Engineer: The target is a four-helix bundle copper-binding protein from Rikenellaceae; this sequence may be one domain of it. Residues are numbered sequentially along each chain shown. Target: MIMEDNILSLLNSIYECQSACKYCFNACLEEERIDMMRRCIKRTVECAEICEHTASSLAYTGDFTHEVLSICIKACEECAAECRKHNHLHCMECAKSCSECAEACHDYMDEYRKIA

The starting design is an antibody Fv, heavy-chain then light-chain: VH: EVQLQQSGVELVRAGSSVKMSCKASGYTFTDIFSNWVKQRPGQGLEWIGYNIDDLGMITYNEKFKGKTTLTVDKSSNTAYMQLRSLTSEDSAVYFCARIDLEDPDGNKLYWGQGTTLTVSS VL: DIQMTQIPSSLSASLGDRVSISCRASQDIEDFLNWYQQKPDGTIKLLIYFASYLESGVPSRFSGSGSGTDYSLTISNLEQEDIATYFCQQNYGLPRTFGGGTKLEIK

This is the structural model for those sequences.
Amino acid sequence: MIMEDNILSLLNSIYECQSACKYCFNACLEEERIDMMRRCIKRTVECAEICEHTASSLAYTGDFTHEVLSICIKACEECAAECRKHNHLHCMECAKSCSECAEACHDYMDEYRKIA
Amino acid sequence: EVQLQQSGVELVRAGSSVKMSCKASGYTFTDIFSNWVKQRPGQGLEWIGYNIDDLGMITYNEKFKGKTTLTVDKSSNTAYMQLRSLTSEDSAVYFCARIDLEDPDGNKLYWGQGTTLTVSS
Amino acid sequence: DIQMTQIPSSLSASLGDRVSISCRASQDIEDFLNWYQQKPDGTIKLLIYFASYLESGVPSRFSGSGSGTDYSLTISNLEQEDIATYFCQQNYGLPRTFGGGTKLEIK
């Protein structure tokens, strides 16, 4: 079975965000000023976990996928805002990926509402 | 030692545009992350926006959206800021500040010397 | 926008004095606060980041403290080279915003 292009595109954005978040929190643990990074570590860990769950729910058409997408949007937006406070390449890359993922989730939700 | 050299004094007519430069020397940054700041005489500092070139991330202070354009020439290690539709309110000193995203502490911030812009009517 | 209120606007002190400059944010900025020094010739440099960390090469007579909405910069044992204008800046949110500055003079 071939997945629809809009679902595949959304899943790719979610996986990119998940990967950036996992990379980011690992890189944060190696920094000299780890106390500056506490909230970033928490946000990236939580965002990565939410992205993983969202991707699963989309893939098997879960009954709560719209609620999970709403949570994913909020987690990605908050993670991006936190990462933009830090002048590290891994944080800025994570902020970009999370913003793009939140936008992709928003766009998917908007198209669904129009069709429904 | 890293030095940021900004373009020199600009005297321009109201209604025209100006493009300022900020070039790094003494160090090759792997990315150009530039911030721009405005300082009017006797006043504080105003953040204009930043550009992280390799990520395509450009963010403007809403007050300067439409007034400014931030660009980069990576081959010359130079960041640019263009101001359009100049008025006397744009007369100020403009600073660039560049950040080394590869710095392990995330705090290597370098300031240029400033470009003085005078807008004549 | 996060407003940064800096007091005093000017300060006159003697060599060897200890002075403090206050910076208040309109909301909790979670220690995302920098202090900058602008010399009379207009050059700017970073002194303190994340409220209390001293930038490399900055003399230890400079220190930062505070949390939440209230922060301060302390200069101990004032020297002639400390004649400058000092600015706080929040790095918590966008747009980045600065305090109004404190002009320090040595009498």

How does it sit?

Analyst: Everything I can say is computed, not measured: the structures are models, and so is every verdict on whether a mutation strengthens, weakens or preserves binding. In the model, the heavy-chain covers the target's Asn87 to Lys96. Phe33, Ile52 and Leu55 rest against target Met92, and Leu55's backbone hydrogen-bonds to Lys96. Met57 lies on Lys96, while Ile99 and Leu101 cover Asn87, with Leu101 also pairing backbone to backbone with Leu89.

The light-chain takes the neighboring surface. Its Glu30 forms a salt bridge with target Arg39, though close to the like-charged Glu82. Phe32 and Tyr92 lie on Lys85, Tyr49 and Tyr53 hold Arg33, Met36 and Asp35, and Phe50 covers Met36. The side chains of Asn91 and Arg96 bond to the backbone of Lys85 and Arg84.

Engineer: I need a binder at least as good as the incumbent, which for now is the starting design. Does the variant with heavy-chain p.Ile99His and light-chain p.Glu30Asp clear that bar?

Analyst: Yes, it is predicted to match it, so the incumbent stays. His99 still lies on target Asn87. Asp30 stays on Arg39 but swaps the salt bridge for a hydrogen bond from its backbone. Heavy-chain Leu101 loses its side-chain packing, while Phe33 and Leu55 gain some. Asp keeps the negative charge facing Arg39, which may be why little changes.

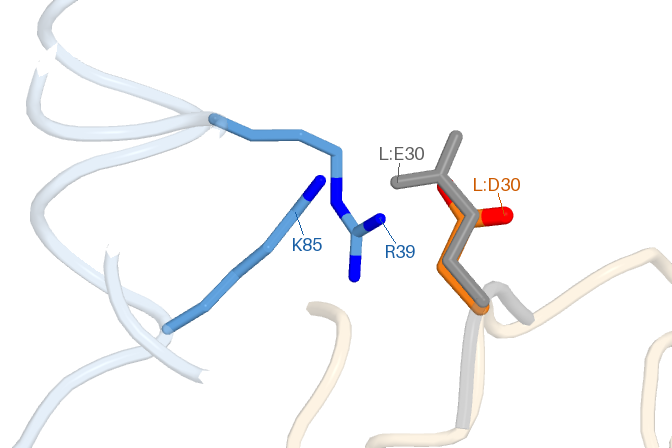
Close-up of light-chain p.Glu30Asp, with the old side chain in gray, the new one in orange, and the target's Arg39 and Lys85 in blue. In every panel, a dashed line is a polar contact in that particular model; only those that persist from model to model count as bonds in the text.

Engineer: Heavy-chain p.Ile52Thr and p.Ile99Gly with light-chain p.Phe50Tyr: keep or toss, binding-wise?

Analyst: Either; predicted binding is about the same, and the incumbent stays. Thr52 and Gly99 lose their predecessors' contacts with target Met92 and Asn87. Tyr50 still covers Met36 and adds a hydrogen bond to Arg39, and other heavy-chain residues pick up packing. The new polar contact perhaps offsets the lost greasy ones.

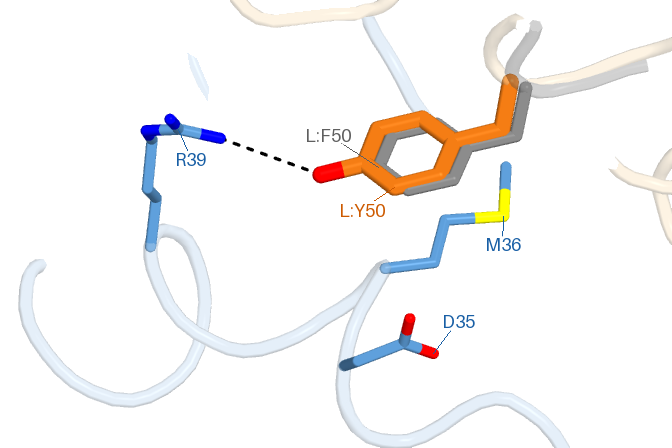
Close-up of light-chain p.Phe50Tyr with the target's Asp35, Met36 and Arg39.

Engineer: Does light-chain p.Phe50Leu with p.Tyr92Phe hurt or help binding to the target?

Analyst: It hurts, by prediction, and the incumbent stays. Leu50 still reaches target Met36 and Phe92 still lies on Lys85, but neighboring Tyr49 loses its packing against Met36. One inference is that Leu, lacking an aromatic ring, fills this patch less well than Phe. The two mutations aren't separated, so neither can be blamed alone.

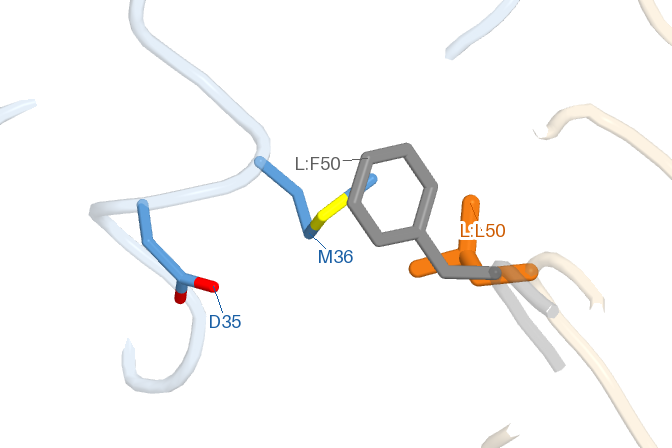
Close-up of light-chain p.Phe50Leu with the target's Asp35 and Met36.

Engineer: Now three in the heavy-chain: p.Ile99His, p.Glu102Leu and p.Gly106Pro. Is this variant at least as good as the incumbent?

Analyst: Yes, and it is predicted to surpass it; all three mutations carry forward. His99's side chain now bonds to the backbone of target Asn87. Leu102 settles on Leu89, where Glu102 made only marginal contact. Pro106 lies on Asn87 and His88, with a backbone hydrogen bond to Asn87. Swapping a charged side chain for a greasy one beside Leu89 plausibly helps, but the gain belongs to the trio.

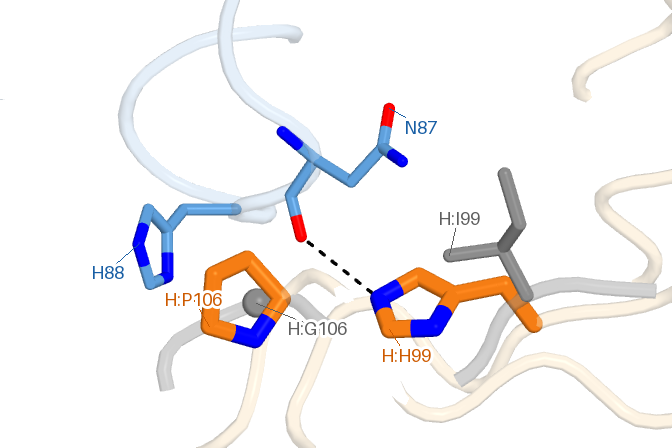
Close-up of heavy-chain p.Gly106Pro and p.Ile99His with the target's Asn87 and His88.

Engineer: Heavy-chain p.Leu55Ala with light-chain p.Tyr53Val and p.Tyr92Asp: keep or toss?

Analyst: Toss; binding is predicted to worsen by a large margin. Leu55 had covered target Met92 and Glu93 and held Lys96 through its backbone, and Ala55 makes no lasting contact. Val53 keeps Arg33 but loses the hydrogen bond to Asp35. Asp92 does gain a salt bridge with Lys85, evidently not enough to compensate. The likely reason is lost side-chain bulk, though the shares can't be divided.

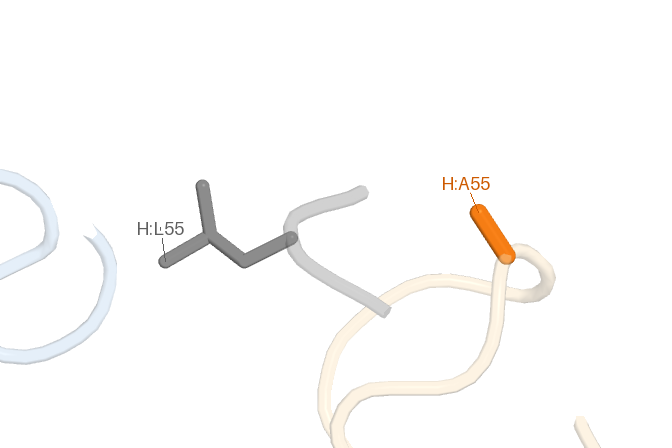
Close-up of heavy-chain p.Leu55Ala, with the old binder laid onto the new pose and no target residue close enough to be drawn.

Engineer: Say whether light-chain p.Glu30Leu with p.Tyr53Arg hurts or helps.

Analyst: It hurts, and the predicted loss is large. The model can no longer place the binder with confidence, so there are no new contacts to read. What is at stake is Glu30's salt bridge with target Arg39 and Tyr53's hold on Arg33 and Asp35. Leu30 can't form that salt bridge, and Arg53 brings positive charge toward Arg33, so charge is a reasonable suspect.

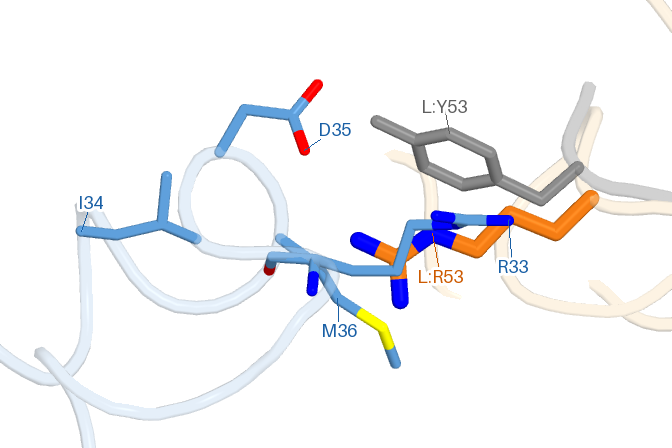
Close-up of light-chain p.Tyr53Arg, laid onto the earlier design's pose, with the target's Arg33, Ile34, Asp35 and Met36.

Engineer: Does heavy-chain p.Leu55Phe with light-chain p.Tyr49Leu clear the incumbent's bar?

Analyst: No, it is predicted to fall far short. Phe55 covers target Leu89, Met92, Glu93 and Lys96, yet the backbone hydrogen bond to Lys96 is gone. Leu49 stays on Met36 but, having no polar group, loses the hydrogen bond to Arg33. His99 and Leu101 also lose hydrogen bonds nearby. A new salt bridge from heavy-chain Asp105 to Arg33 doesn't rescue it. More packing at 55 evidently doesn't make up for the lost polar contacts.

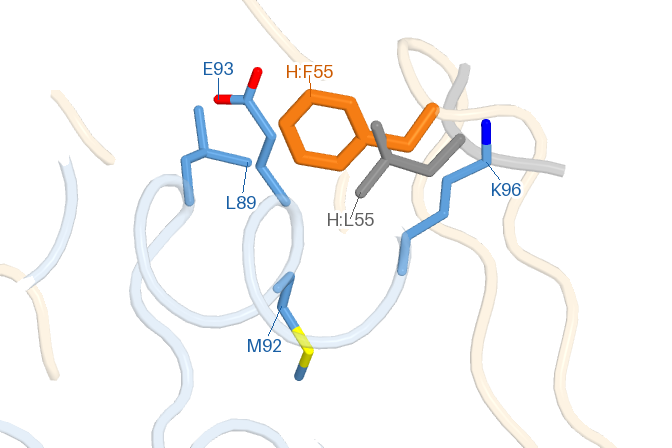
Close-up of heavy-chain p.Leu55Phe with the target's Leu89, Met92, Glu93 and Lys96.

Engineer: Heavy-chain p.Asp31Ala and p.Phe33Gln: keep or toss?

Analyst: Keep; binding is predicted to improve, and both mutations join the incumbent. Asp31 had no lasting contact, whereas Ala31 rests on target Leu89. Phe33 was only grazing Asn87 and Met92, and Gln33 hydrogen-bonds to Asn87. Light-chain Asn91 loses its bond to Lys85's backbone. A polar side chain plausibly suits polar Asn87 better than Phe does, but the two mutations are tested only together.

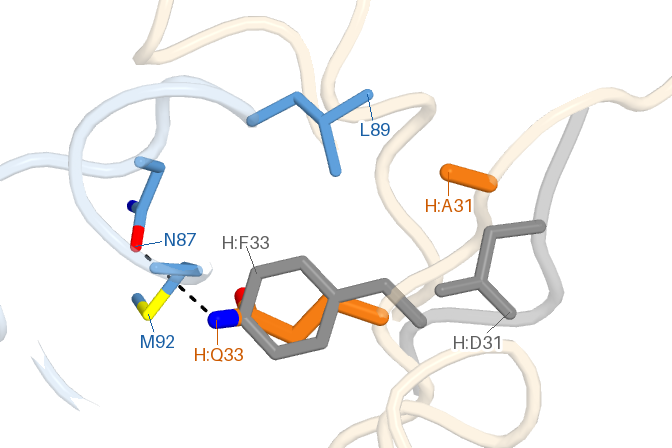
Close-up of heavy-chain p.Phe33Gln and p.Asp31Ala with the target's Asn87, Leu89 and Met92.

Engineer: Heavy-chain p.Ile32Ala with light-chain p.Asn91Ser: does the pair hurt or help?

Analyst: It helps, by prediction, and both mutations carry forward. The contacts don't explain why. Position 32 has no lasting target contact before or after, and Ser91 sits as loosely beside target Lys85 as Asn91 did.

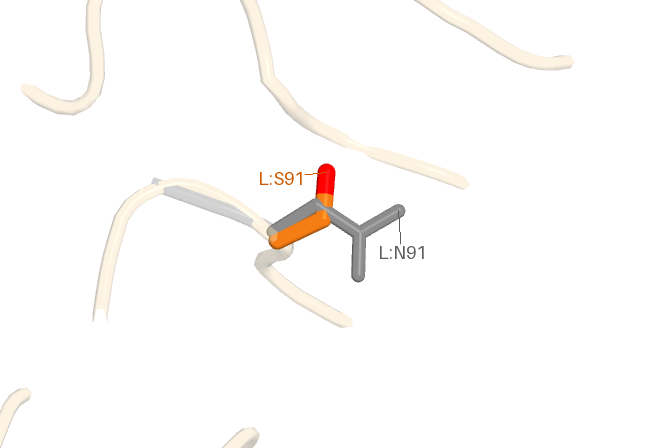
Close-up of light-chain p.Asn91Ser, with no target residue close enough to be drawn.

Engineer: Is the variant with heavy-chain p.Leu102Asp and light-chain p.Phe32Tyr and p.Leu94Thr at least as good as the incumbent?

Analyst: Yes, it is predicted to match it, so the incumbent stays. Asp102 gives up Leu102's contact with target Leu89, and Leu55 lets go of Leu89 too. Tyr32 keeps its place on Lys85 and His86 and adds hydrogen bonds to Glu82 and His86. Thr94 loses a marginal contact with Arg84. Tyr32's added polar group may be balancing the lost greasy contact.

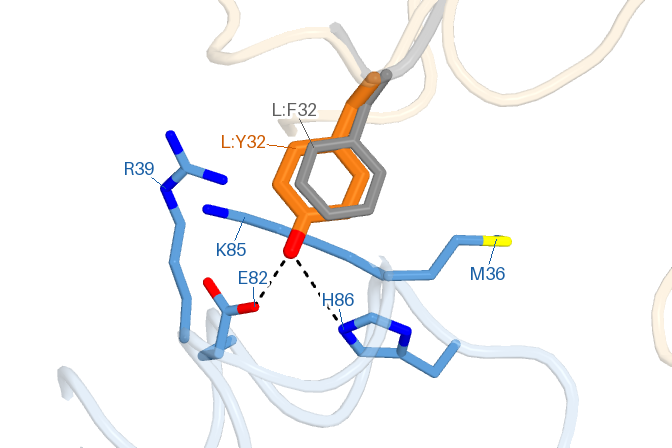
Close-up of light-chain p.Phe32Tyr with the target's Met36, Arg39, Glu82, Lys85 and His86.

Engineer: Three heavy-chain mutations, p.Tyr50Phe, p.Leu55Phe and p.Pro104Asn: keep or toss?

Analyst: Toss; binding is predicted to worsen. Phe50 now rests on target Met92, and Phe55 covers the same residues as Leu55 plus Lys96's side chain. Asn104 stays peripheral, near Glu31 and His88. What disappears is the backbone hydrogen bond from position 55 to Lys96, as in the earlier Phe55 variant. That loss may outweigh the extra packing, though three mutations moved at once.

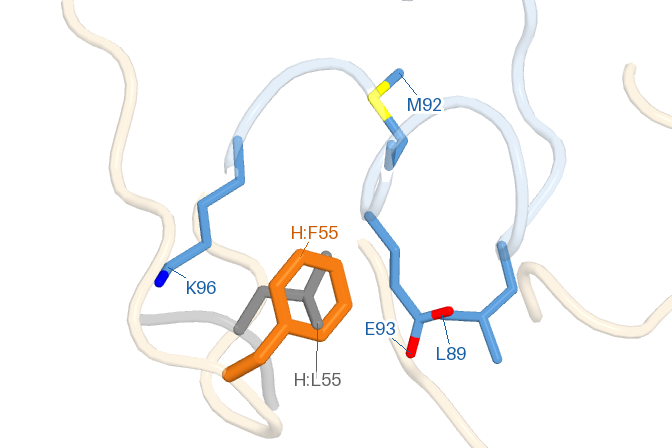
Close-up of heavy-chain p.Leu55Phe with the target's Leu89, Met92, Glu93 and Lys96.

Engineer: Heavy-chain p.His99Arg with p.Leu101Phe: does it hurt or help?

Analyst: It hurts, according to the model, and the incumbent stays. Arg99 still lies on target Asn87 but loses the hydrogen bond to its backbone. Phe101 covers the same four residues as Leu101, Asn87 to Leu89 and Met92, without the backbone pairing to Leu89. Ala31, Gln33 and Leu102 lose contacts as well. The larger side chains may disturb a close fit, but which one matters more is open.

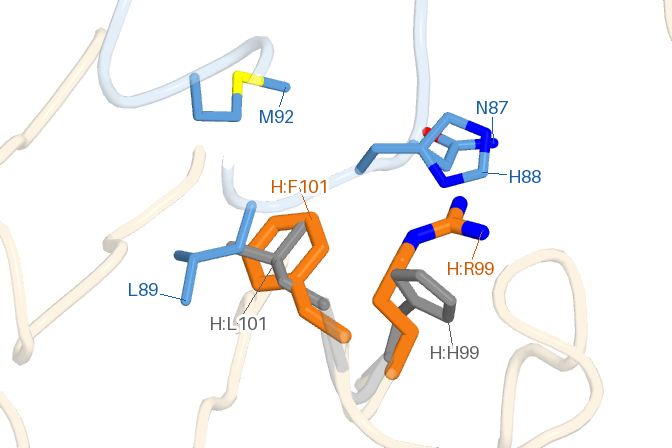
Close-up of heavy-chain p.Leu101Phe and p.His99Arg with the target's Asn87, His88, Leu89 and Met92.

Engineer: Does heavy-chain p.Leu55Arg with p.His99Gln match the incumbent, at least?

Analyst: No, it is predicted to fall short. Arg55 gains a salt bridge with target Glu93 and stays on Leu89, but gives up Met92 and the backbone bond to Lys96. Gln99 loses the bond to Asn87's backbone, and Gln33 and Pro106 lose theirs to Asn87. A charged side chain suits Glu93 but is a poor replacement for Leu against greasy Met92, which may be part of the cost.

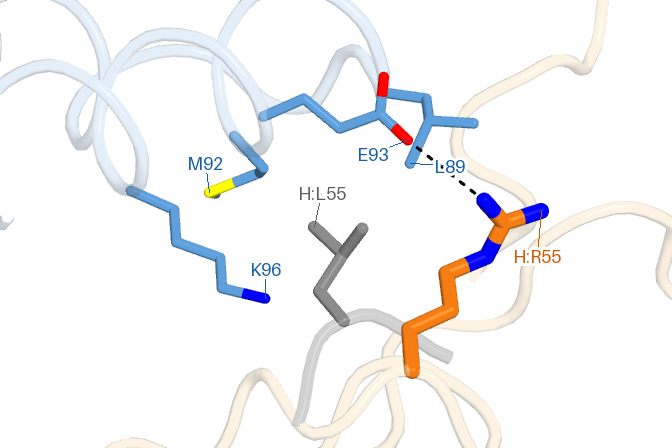
Close-up of heavy-chain p.Leu55Arg with the target's Leu89, Met92, Glu93 and Lys96.

Engineer: Heavy-chain p.Tyr50Arg with light-chain p.Phe32Pro and p.Tyr92Trp: keep or toss?

Analyst: Toss; the predicted loss is large. Arg50 leans on target Met92, in a spot where Tyr50 also neared Arg84. Pro32 keeps Lys85 but drops His86, and Trp92 still covers Lys85. Pro has no aromatic ring to offer, and Arg50 adds positive charge near Arg84; either could contribute, and the variant doesn't separate them.

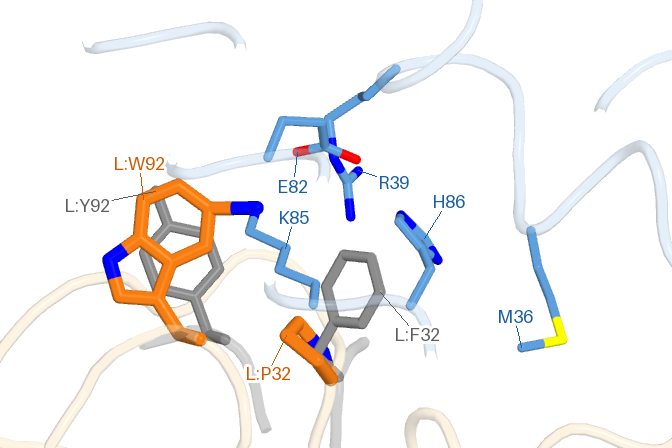
Close-up of light-chain p.Phe32Pro and p.Tyr92Trp with the target's Met36, Arg39, Glu82, Lys85 and His86.

Engineer: Say whether heavy-chain p.Leu55Glu with p.Pro104Ala hurts or helps.

Analyst: It hurts, by prediction, so the incumbent stays. Glu55 only grazes target Lys96, losing Leu89, Met92, Glu93 and the backbone bond. Ala104 drops a marginal contact, and the hydrogen bonds from Gln33 and His99 to Asn87 vanish. Glu55 puts negative charge where target Glu93 already has it, a plausible reason for the loss.

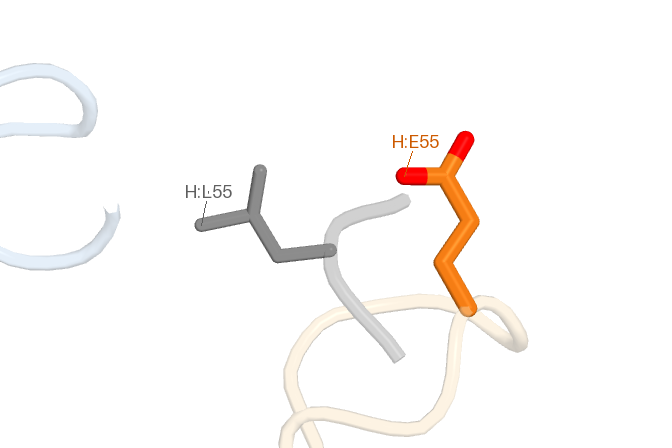
Close-up of heavy-chain p.Leu55Glu, with the old binder laid onto the new pose and no target residue close enough to be drawn.

Engineer: Heavy-chain p.Ile52Val with light-chain p.Tyr49Arg and p.Ser91Gly: does this variant clear the bar?

Analyst: No, it is predicted to fall far short. Val52 loses target Met92. Arg49 loses the hydrogen bond to Arg33 and only skims Met36, while Gly91 stays as marginal as Ser91. Gln33 and Pro106 also lose their bonds to Asn87. Arg49 sets positive charge near Arg33, so repulsion is a fair inference, though not an isolated one.

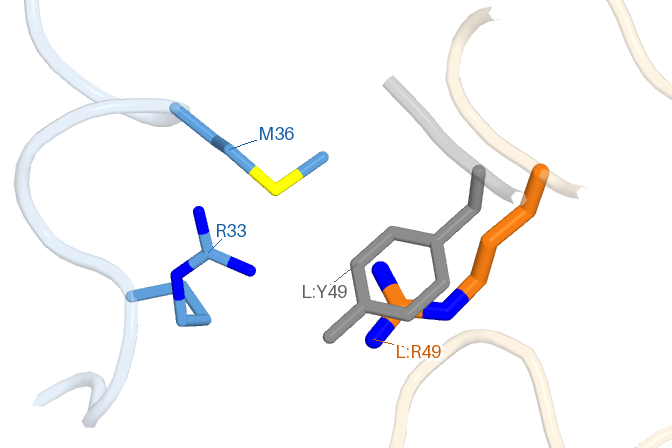
Close-up of light-chain p.Tyr49Arg with the target's Arg33 and Met36.

Engineer: Which design stands as the overall best?

Analyst: The one that took in heavy-chain p.Ile32Ala and light-chain p.Asn91Ser. It also carries heavy-chain p.Asp31Ala, p.Phe33Gln, p.Ile99His, p.Glu102Leu and p.Gly106Pro. It is predicted to bind far better than the starting design, with a confidently modelled interface. Heavy-chain then light-chain: VH: EVQLQQSGVELVRAGSSVKMSCKASGYTFTAAQSNWVKQRPGQGLEWIGYNIDDLGMITYNEKFKGKTTLTVDKSSNTAYMQLRSLTSEDSAVYFCARHDLLDPDPNKLYWGQGTTLTVSS VL: DIQMTQIPSSLSASLGDRVSISCRASQDIEDFLNWYQQKPDGTIKLLIYFASYLESGVPSRFSGSGSGTDYSLTISNLEQEDIATYFCQQSYGLPRTFGGGTKLEIK

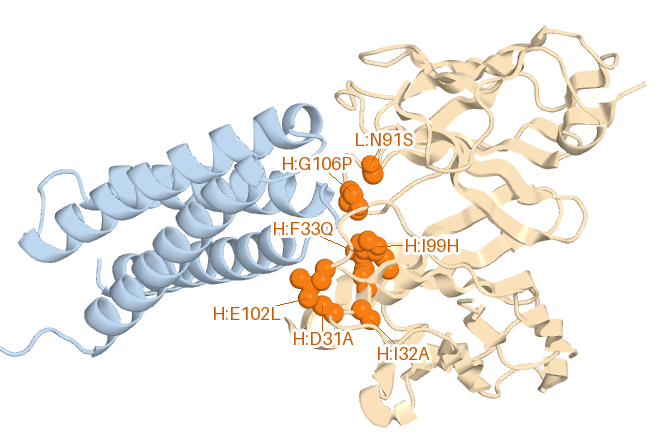
The whole final complex, with the target in pale blue, the binder in pale orange, and the side chains that differ from the start as orange spheres.

Engineer: So what does this target want from a binder?

Analyst: The predictions favor a greasy heavy-chain patch over target Leu89 and Met92, edged with hydrogen bonds to Asn87. Leu55 is its most tested position: variants with Ala, Phe, Arg or Glu there all rank lower, always alongside other mutations. Leu pairs moderate greasy bulk with a backbone bond to Lys96, and none of the four keeps that bond. Leu101 looks worth keeping too, on thinner evidence. Gln33, His99 and Pro106 all bond to Asn87 in the best design, but His99 alone isn't shown to be decisive, since Ile, His and Gly rank alike in the early variants. Position 102 tolerates Leu or Asp in the combinations tried.

On the light-chain, the predictions favor an acid at 30 facing Arg39, with Glu and Asp about equal. They favor Tyr at 49 and 53, around Arg33, Met36 and Asp35, and an aromatic at 32 and 50, where Phe and Tyr both serve. Tyr92 is best left alone, though its replacements were never tested singly.

What to avoid is added positive charge near Arg33 and Arg84, and trading Leu55 for something smaller, charged or aromatic. The cautions from combined mutations remain suspicions until each is tried alone.